The target, a DUF4440 domain-containing protein from Bacteroidota: MDNKLTENSILEQENKLHSAIKNGNITALDQLLHDDLLFILPSGETITKEMDLNTYRNGALKVDELLPDIEKLNIIDDMAVITLSIKLSGKFNDVPFEASYRYIRVWKKFGDGIKVIGGSGIAIR

The starting nanobody: EVQLLESGGGEVQPGGSLRLSCAASGFAIDDFDMSWYRQAPGKQREWVSTITISGRTFYAESVKGRFTISRDNAKNTLYLQMSSLRAEDTAVYYCARSDVYLGGSSSELSADVWGQGTLVTVKP

Modelled complex:
Amino acid sequence: MDNKLTENSILEQENKLHSAIKNGNITALDQLLHDDLLFILPSGETITKEMDLNTYRNGALKVDELLPDIEKLNIIDDMAVITLSIKLSGKFNDVPFEASYRYIRVWKKFGDGIKVIGGSGIAIR
Amino acid sequence: EVQLLESGGGEVQPGGSLRLSCAASGFAIDDFDMSWYRQAPGKQREWVSTITISGRTFYAESVKGRFTISRDNAKNTLYLQMSSLRAEDTAVYYCARSDVYLGGSSSELSADVWGQGTLVTVKP
Repeated sequence: MDNKLTENSILEQENKLHSAIKNGNITALDQLLHDDLLFILPSGETITKEMDLNTYRNGALKVDELLPDIEKLNIIDDMAVITLSIKLSGKFNDVPFEASYRYIRVWKKFGDGIKVIGGSGIAIR
Repeated sequence: EVQLLESGGGEVQPGGSLRLSCAASGFAIDDFDMSWYRQAPGKQREWVSTITISGRTFYAESVKGRFTISRDNAKNTLYLQMSSLRAEDTAVYYCARSDVYLGGSSSELSADVWGQGTLVTVKP
């Protein structure tokens, strides 16, 4: 009997994702992101998993604060759709920044874990 | 329509001072990180200073202690107060609106709105 996807399991995955982003943990990101994911950035650009991981491999991003605020979470069979906002601060290529974004993210349960399969973000304010 | 318009450039003697202004229209200046960049002839554009959404200020090492970034939210205007100017400060100065984008786990910094620039010349 497989374990059903729950709200708590998705919130745990979001926490793992946020920690991996904050720490630049590429191994954790690789496990959390599906190989075939597509994501639309606030810029309108579509990125793949490898493009996403390369940002961390290059060491360009240094995160000081990452503050998530979960908005809405729906479980749909073996998938979940979540909206949240994130306040982020740090340095990108040594240029300081502060930003706020609102995201929609899709998670799906697979035999080897629960992974992001897609999403999009917009800038807030 | 979103626009940035710099003014205040000119010629100045070494050790002199100038105040650059950047008038923003089409958006609220305190909703974004705002930056100054400069480009000397034959060189790549370089970052000078940033004021973040929360009002924190940051400076490139080459200008720290000599330049002060500020903003007037009521006038929707960004400023750069430059003092103790040197010949190497000669450049076209640009103001820019900047965002950092987070995708699934990715980010990129984009300066998505630029002004046309204002020339600062520090005489030899």

The nanobody's CDR1, CDR2 and nearby framework met a target strand running from Val95 to Glu98. CDR3 followed the sheet past target Tyr101, Tyr103 and Arg105 and reached the helices bearing Ile21, Asp52 and Tyr56. Residues are numbered sequentially along each chain. None of these nanobodies was made or assayed, and all structures and binding effects are predictions.

## Variant 1: Asp33 to Asn

In CDR1, Asp33 lay against target Phe97 and hydrogen-bonded to the backbone of Glu98, close to its negative charge. Changing it to Asn gave a predicted gain, and this variant became the running best. Asn kept both contacts, so the neutral amide probably helped by removing repulsion. Binder Arg56 also formed a salt bridge with target Glu98.

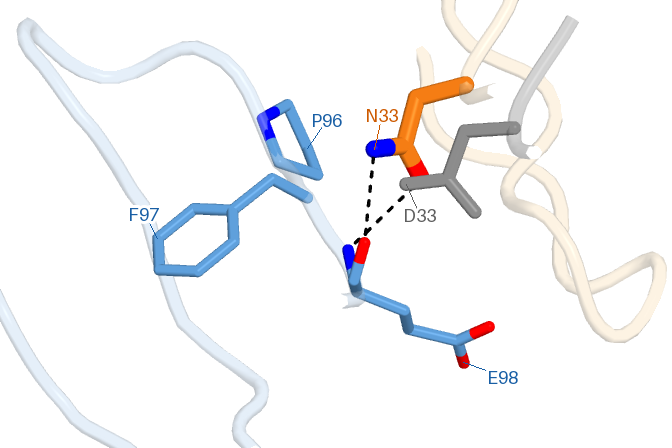
Asp33 to Asn, with the old side chain gray, the new one orange, and target Pro96, Phe97 and Glu98 blue. Dashes in these pictures mark polar contacts in a single prediction; the description keeps to bonds found in a majority of the models.

## Variant 2: Ile53 to Met, Phe58 to Lys, Val100 to Ala

Binder Ile53 grazed target Glu98, binder Phe58 rested on target Pro96, and binder Val100 touched target Phe92 and Phe97. Predicted affinity was far lower, and the running best stood. Met53 leaned on Glu98 and Lys58 still met Pro96, but Ala100 no longer reached Phe92. Poorer hydrophobic packing is plausible, though no single substitution can be blamed.

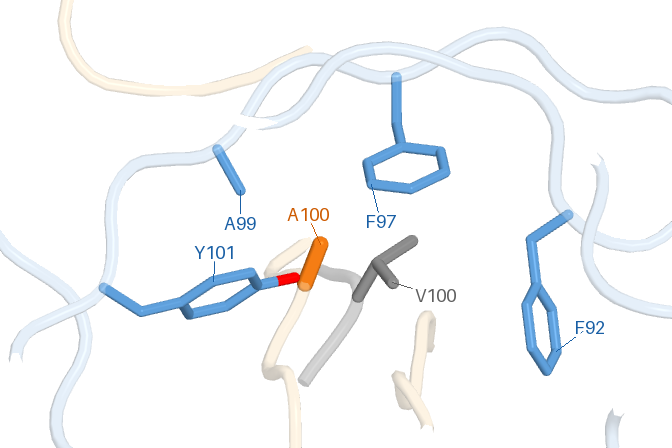
Val100 to Ala, beside target Phe92, Phe97, Ala99 and Tyr101.

## Variant 3: Ser54 to Tyr, Ser106 to Glu, Ser107 to Asn

These serines hydrogen-bonded to target Glu98, Asp52 and Thr55, respectively. Replacing them left predicted affinity about the same, and the substitutions were not kept. In a shifted pose, Tyr54 lay against target Lys87 and Glu98, Glu106 bonded to target Asn58, and Asn107 had no lasting partner. The new contacts may have balanced the lost ones.

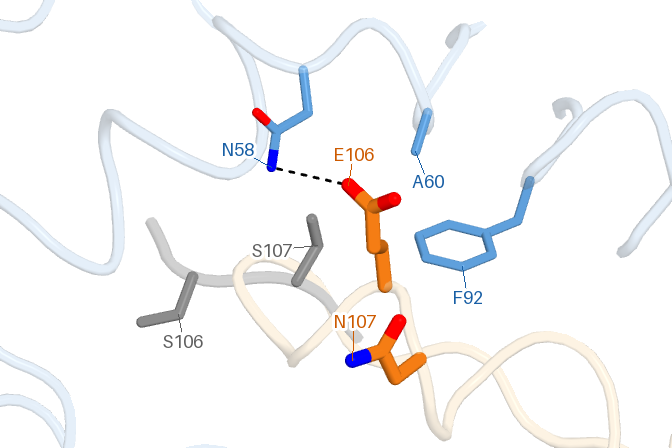
Ser106 to Glu and Ser107 to Asn, with the old binder overlaid on the new pose, near target Asn58, Ala60 and Phe92.

## Variant 4: Asp31 to Glu, Gly104 to Thr, Ser107 to Ala

Binder Asp31 touched target Arg125, the backbone of Gly104 bonded to target Arg105, and Ser107 bonded to target Thr55. The modelled interaction got stronger, and all three substitutions entered the running best.

Glu31 still touched Arg125. Thr104 kept its backbone bond, added another to target Asp52, and reached target Leu33 and Val116, while Ala107 settled against target Leu61 and Phe97. Covering these nonpolar surfaces probably helped, although the individual contributions were not separated.

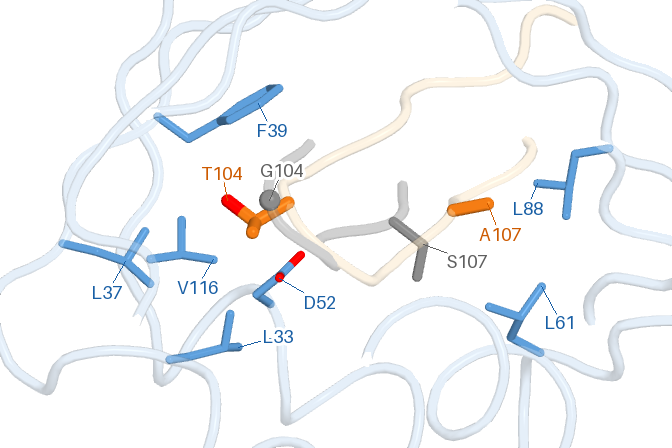
Gly104 to Thr and Ser107 to Ala, among target Leu33, Asp52, Leu61 and Val116.

## Variant 5: Phe58 to Tyr

The ring of Phe58, in CDR2, rested on target Pro96. Adding a hydroxyl had essentially no predicted effect, so Phe stayed. Tyr met the same proline, suggesting that the ring did the work.

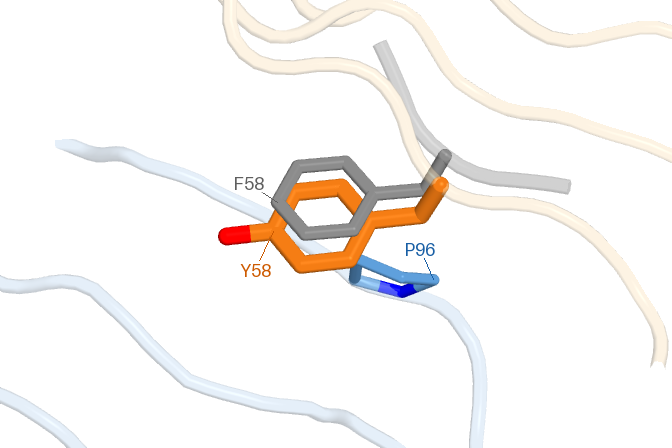
Phe58 to Tyr, against target Pro96.

## Variant 6: Tyr101 to Trp

Binder Tyr101, in CDR3, only brushed the target's own Tyr101. Trp brought a predicted loss and was dropped. It touched target Leu41, Pro42 and Tyr101, but binder Ala107 and Leu109 both came away from target Phe97. Accommodating the larger ring may have disturbed packing farther along the loop.

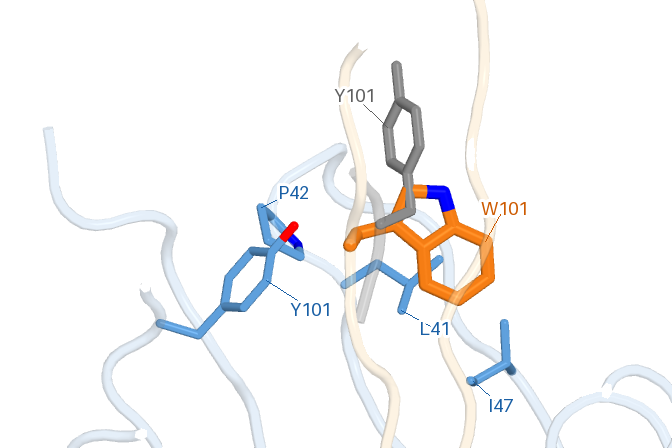
Binder Tyr101 to Trp, near target Leu41, Pro42, Ile47 and Tyr101.

## Variant 7: Leu102 to Met, Thr104 to Val, Ser105 to Pro

In CDR3, Leu102 touched target Tyr101 and Tyr103, while Thr104 and Ser105 both hydrogen-bonded to target Asp52. The predicted effect was negative, leaving the running best unchanged. The new side chains found hydrophobic partners, including target Leu88, Phe39 and Leu29, but neither Val104 nor Pro105 bonded to Asp52. That loss may have outweighed the added packing.

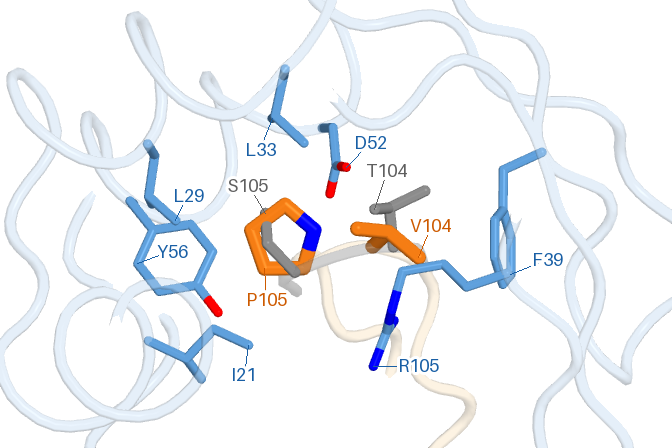
Thr104 to Val and Ser105 to Pro, among target Ile21, Leu29, Phe39, Asp52 and Tyr56.

## Variant 8: Phe58 to Tyr, Asp99 to Gly, Thr104 to Ala

Binder Phe58 covered target Pro96, Asp99 formed a salt bridge with target Arg125, and Thr104 touched target Leu33 and Val116. This combination was expected to hurt badly and was set aside. Gly99 lost the bridge, while Ala104 kept its backbone bonds and met target Leu37 and Phe39 instead. Since Tyr58 alone had been neutral, the cause probably lay at position 99, 104 or both.

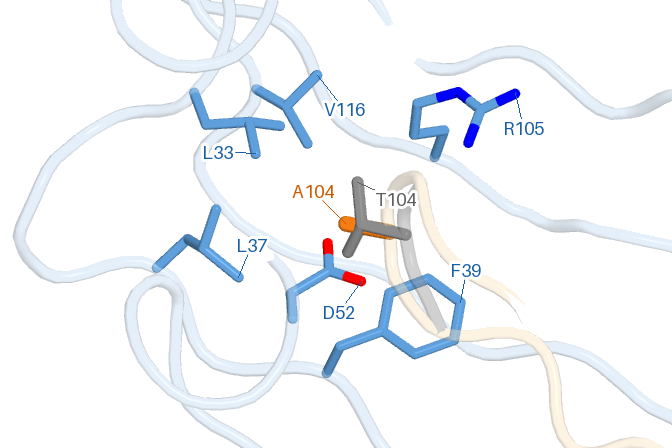
Thr104 to Ala, near target Leu33, Leu37, Phe39 and Val116.

## Variant 9: Ser54 to Asn, Asp99 to Trp, Leu102 to Asp

Binder Ser54 bonded to target Glu98, Asp99 paired with target Arg125, and Leu102 lay on target Tyr101 and Tyr103. Predicted affinity was lower, and nothing was carried forward. Asn54 still bonded to Glu98, but Trp99 traded the salt bridge for contact with target Ser43. Asp102 bonded to Tyr103 while placing a charge against target Leu88. Either the missing bridge or that charge in a nonpolar setting could explain the result.

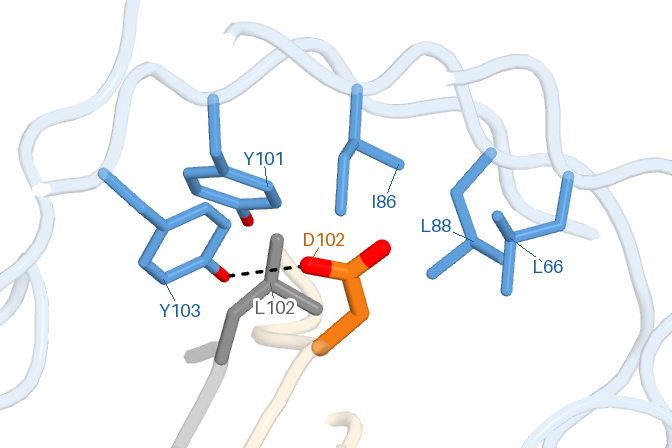
Leu102 to Asp, beside target Leu88, Tyr101 and Tyr103.

## Variant 10: Ser106 to Pro

Binder Ser106 touched target Thr55 and bonded to target Asp52 through both backbone and side chain. With Pro the modelled interaction got weaker, so Ser remained. Proline touched target Leu61 instead, and binder Thr104 also lost its bond to Asp52. Lacking both a backbone NH and a hydroxyl, proline probably left that carboxylate short of donors.

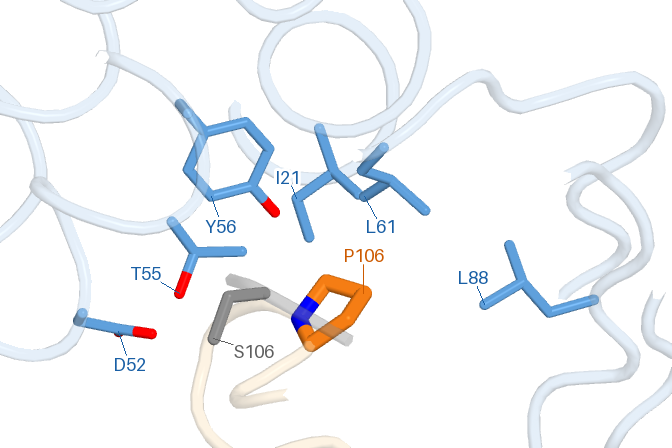
Ser106 to Pro, near target Asp52, Thr55, Tyr56 and Leu61.

## Variant 11: Phe58 to Leu

Binder Phe58 presented an aromatic ring to target Pro96. Leu produced a predicted loss and was not kept. It still touched the proline, so the contacts alone give no explanation, but aromatic faces generally stack well on proline rings.

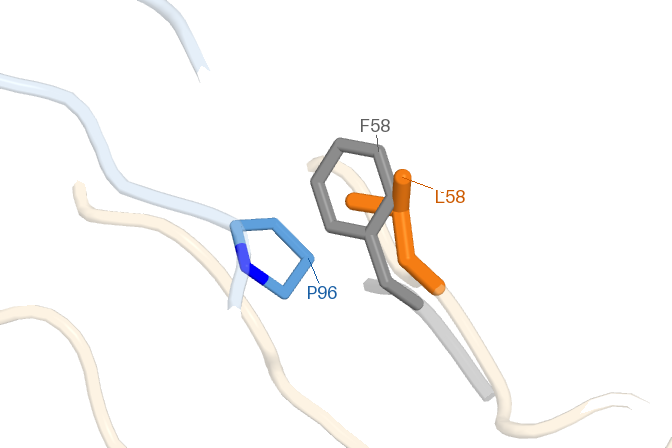
Phe58 to Leu, against target Pro96.

## Variant 12: Phe58 to Trp

This substitution enlarged the binder's ring over target Pro96. Predicted affinity hardly moved, and the running best retained Phe. Trp kept the proline contact and also reached target Lys91, which apparently added little.

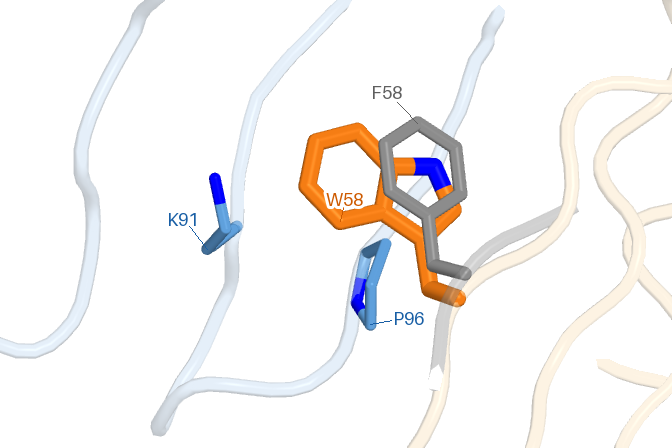
Phe58 to Trp, beside target Lys91 and Pro96.

## Variant 13: Thr52 to Lys

In CDR2, Thr52 sat against target Glu98 and hydrogen-bonded to it. The predicted effect of Lys was strongly negative, so Thr stayed. Lys lay along target Pro96, Phe97 and Glu98 with neither that bond nor a salt bridge, and CDR3 lost backbone bonds to target Tyr103 and Asp52. Despite its complementary charge, the long side chain probably fitted poorly.

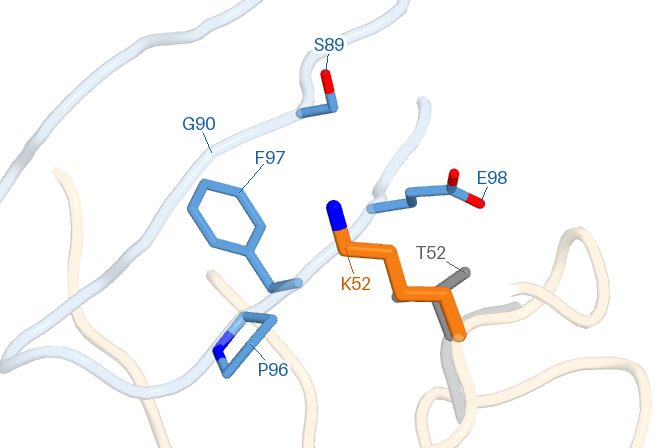
Thr52 to Lys, alongside target Pro96, Phe97 and Glu98.

## Variant 14: Ser110 to Thr

Ser110, in CDR3, made no persistent contact with the target. The modelled interaction was about as strong with Thr, which was not retained. Thr found no partner either, the likely reason it mattered so little.

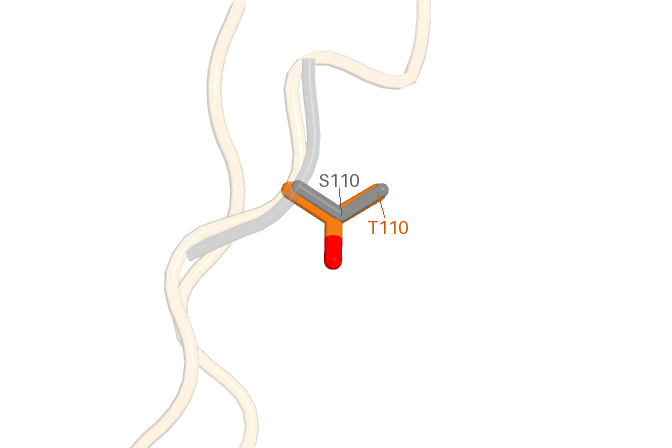
Ser110 to Thr, with no target residue near enough to show.

## Variant 15: Glu108 to Trp

Glu108, in CDR3, touched target Phe92. Predicted affinity was higher with Trp, which joined the running best. The indole kept Phe92 and extended to target Ile47, Met51, Asp52 and Thr55. This broad packing probably outweighed the hydrogen bonds lost between binder Thr104 and target Arg105 and between binder Ser106 and target Asp52. Removing a negative charge from an acidic neighbourhood may also have helped.

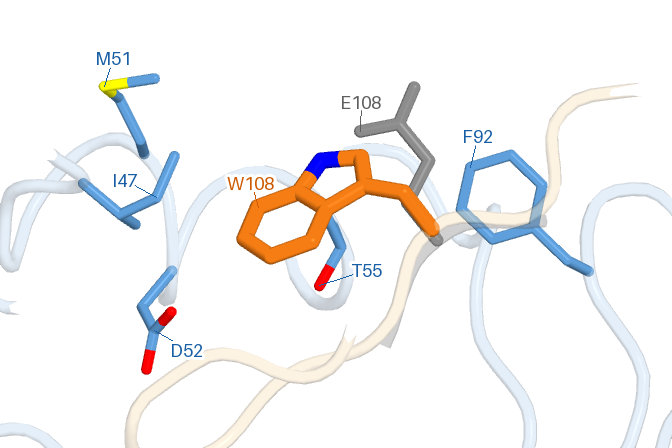
Glu108 to Trp, among target Ile47, Met51, Asp52, Thr55 and Phe92.

## The overall best

Variant 15 ranked highest, with predicted affinity far above that of the start. It carried Asp31 to Glu, Asp33 to Asn, Gly104 to Thr, Ser107 to Ala and Glu108 to Trp.

Its sequence: EVQLLESGGGEVQPGGSLRLSCAASGFAIDEFNMSWYRQAPGKQREWVSTITISGRTFYAESVKGRFTISRDNAKNTLYLQMSSLRAEDTAVYYCARSDVYLGTSSAWLSADVWGQGTLVTVKP

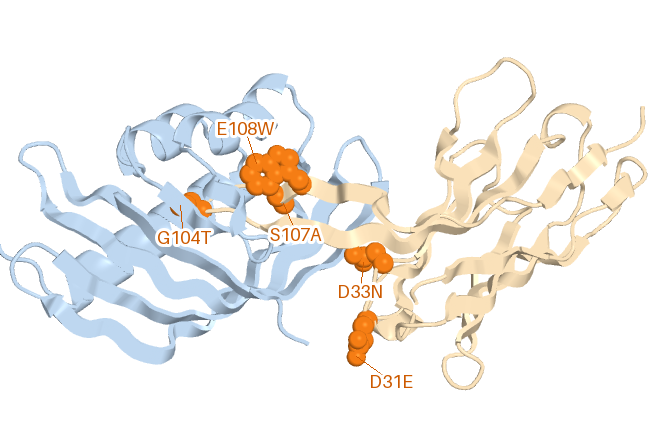
The final complex, with the target pale blue, the binder pale orange, and side chains that differ from the start as orange spheres.

## What this target wants

Around target Glu98, the predictions favored compact, neutral polar residues: binder Asn33, Thr52 and Ser54. Over target Pro96 they favored an aromatic ring at binder position 58, where Phe, Tyr and Trp did about equally well.

In CDR3, they favored hydrophobic packing, most clearly from Trp108, with Val100, Leu102, Ala107 and Leu109 covering the target's aromatic residues. Binder positions 104 to 106 suited small polar residues able to hydrogen-bond around target Asp52. The preferences for binder Asp99, Val100, Leu102, Thr104, Ser105 and Ala107 are less certain, because those positions changed only in combinations, and Leu109 was never varied.

The predictions argued against Asp at binder position 33, Lys at 52, Leu at 58, Trp at 101 and Pro at 106. Extra contacts alone did not ensure a predicted gain, so each added side chain needed weighing against the packing and hydrogen bonds lost around it.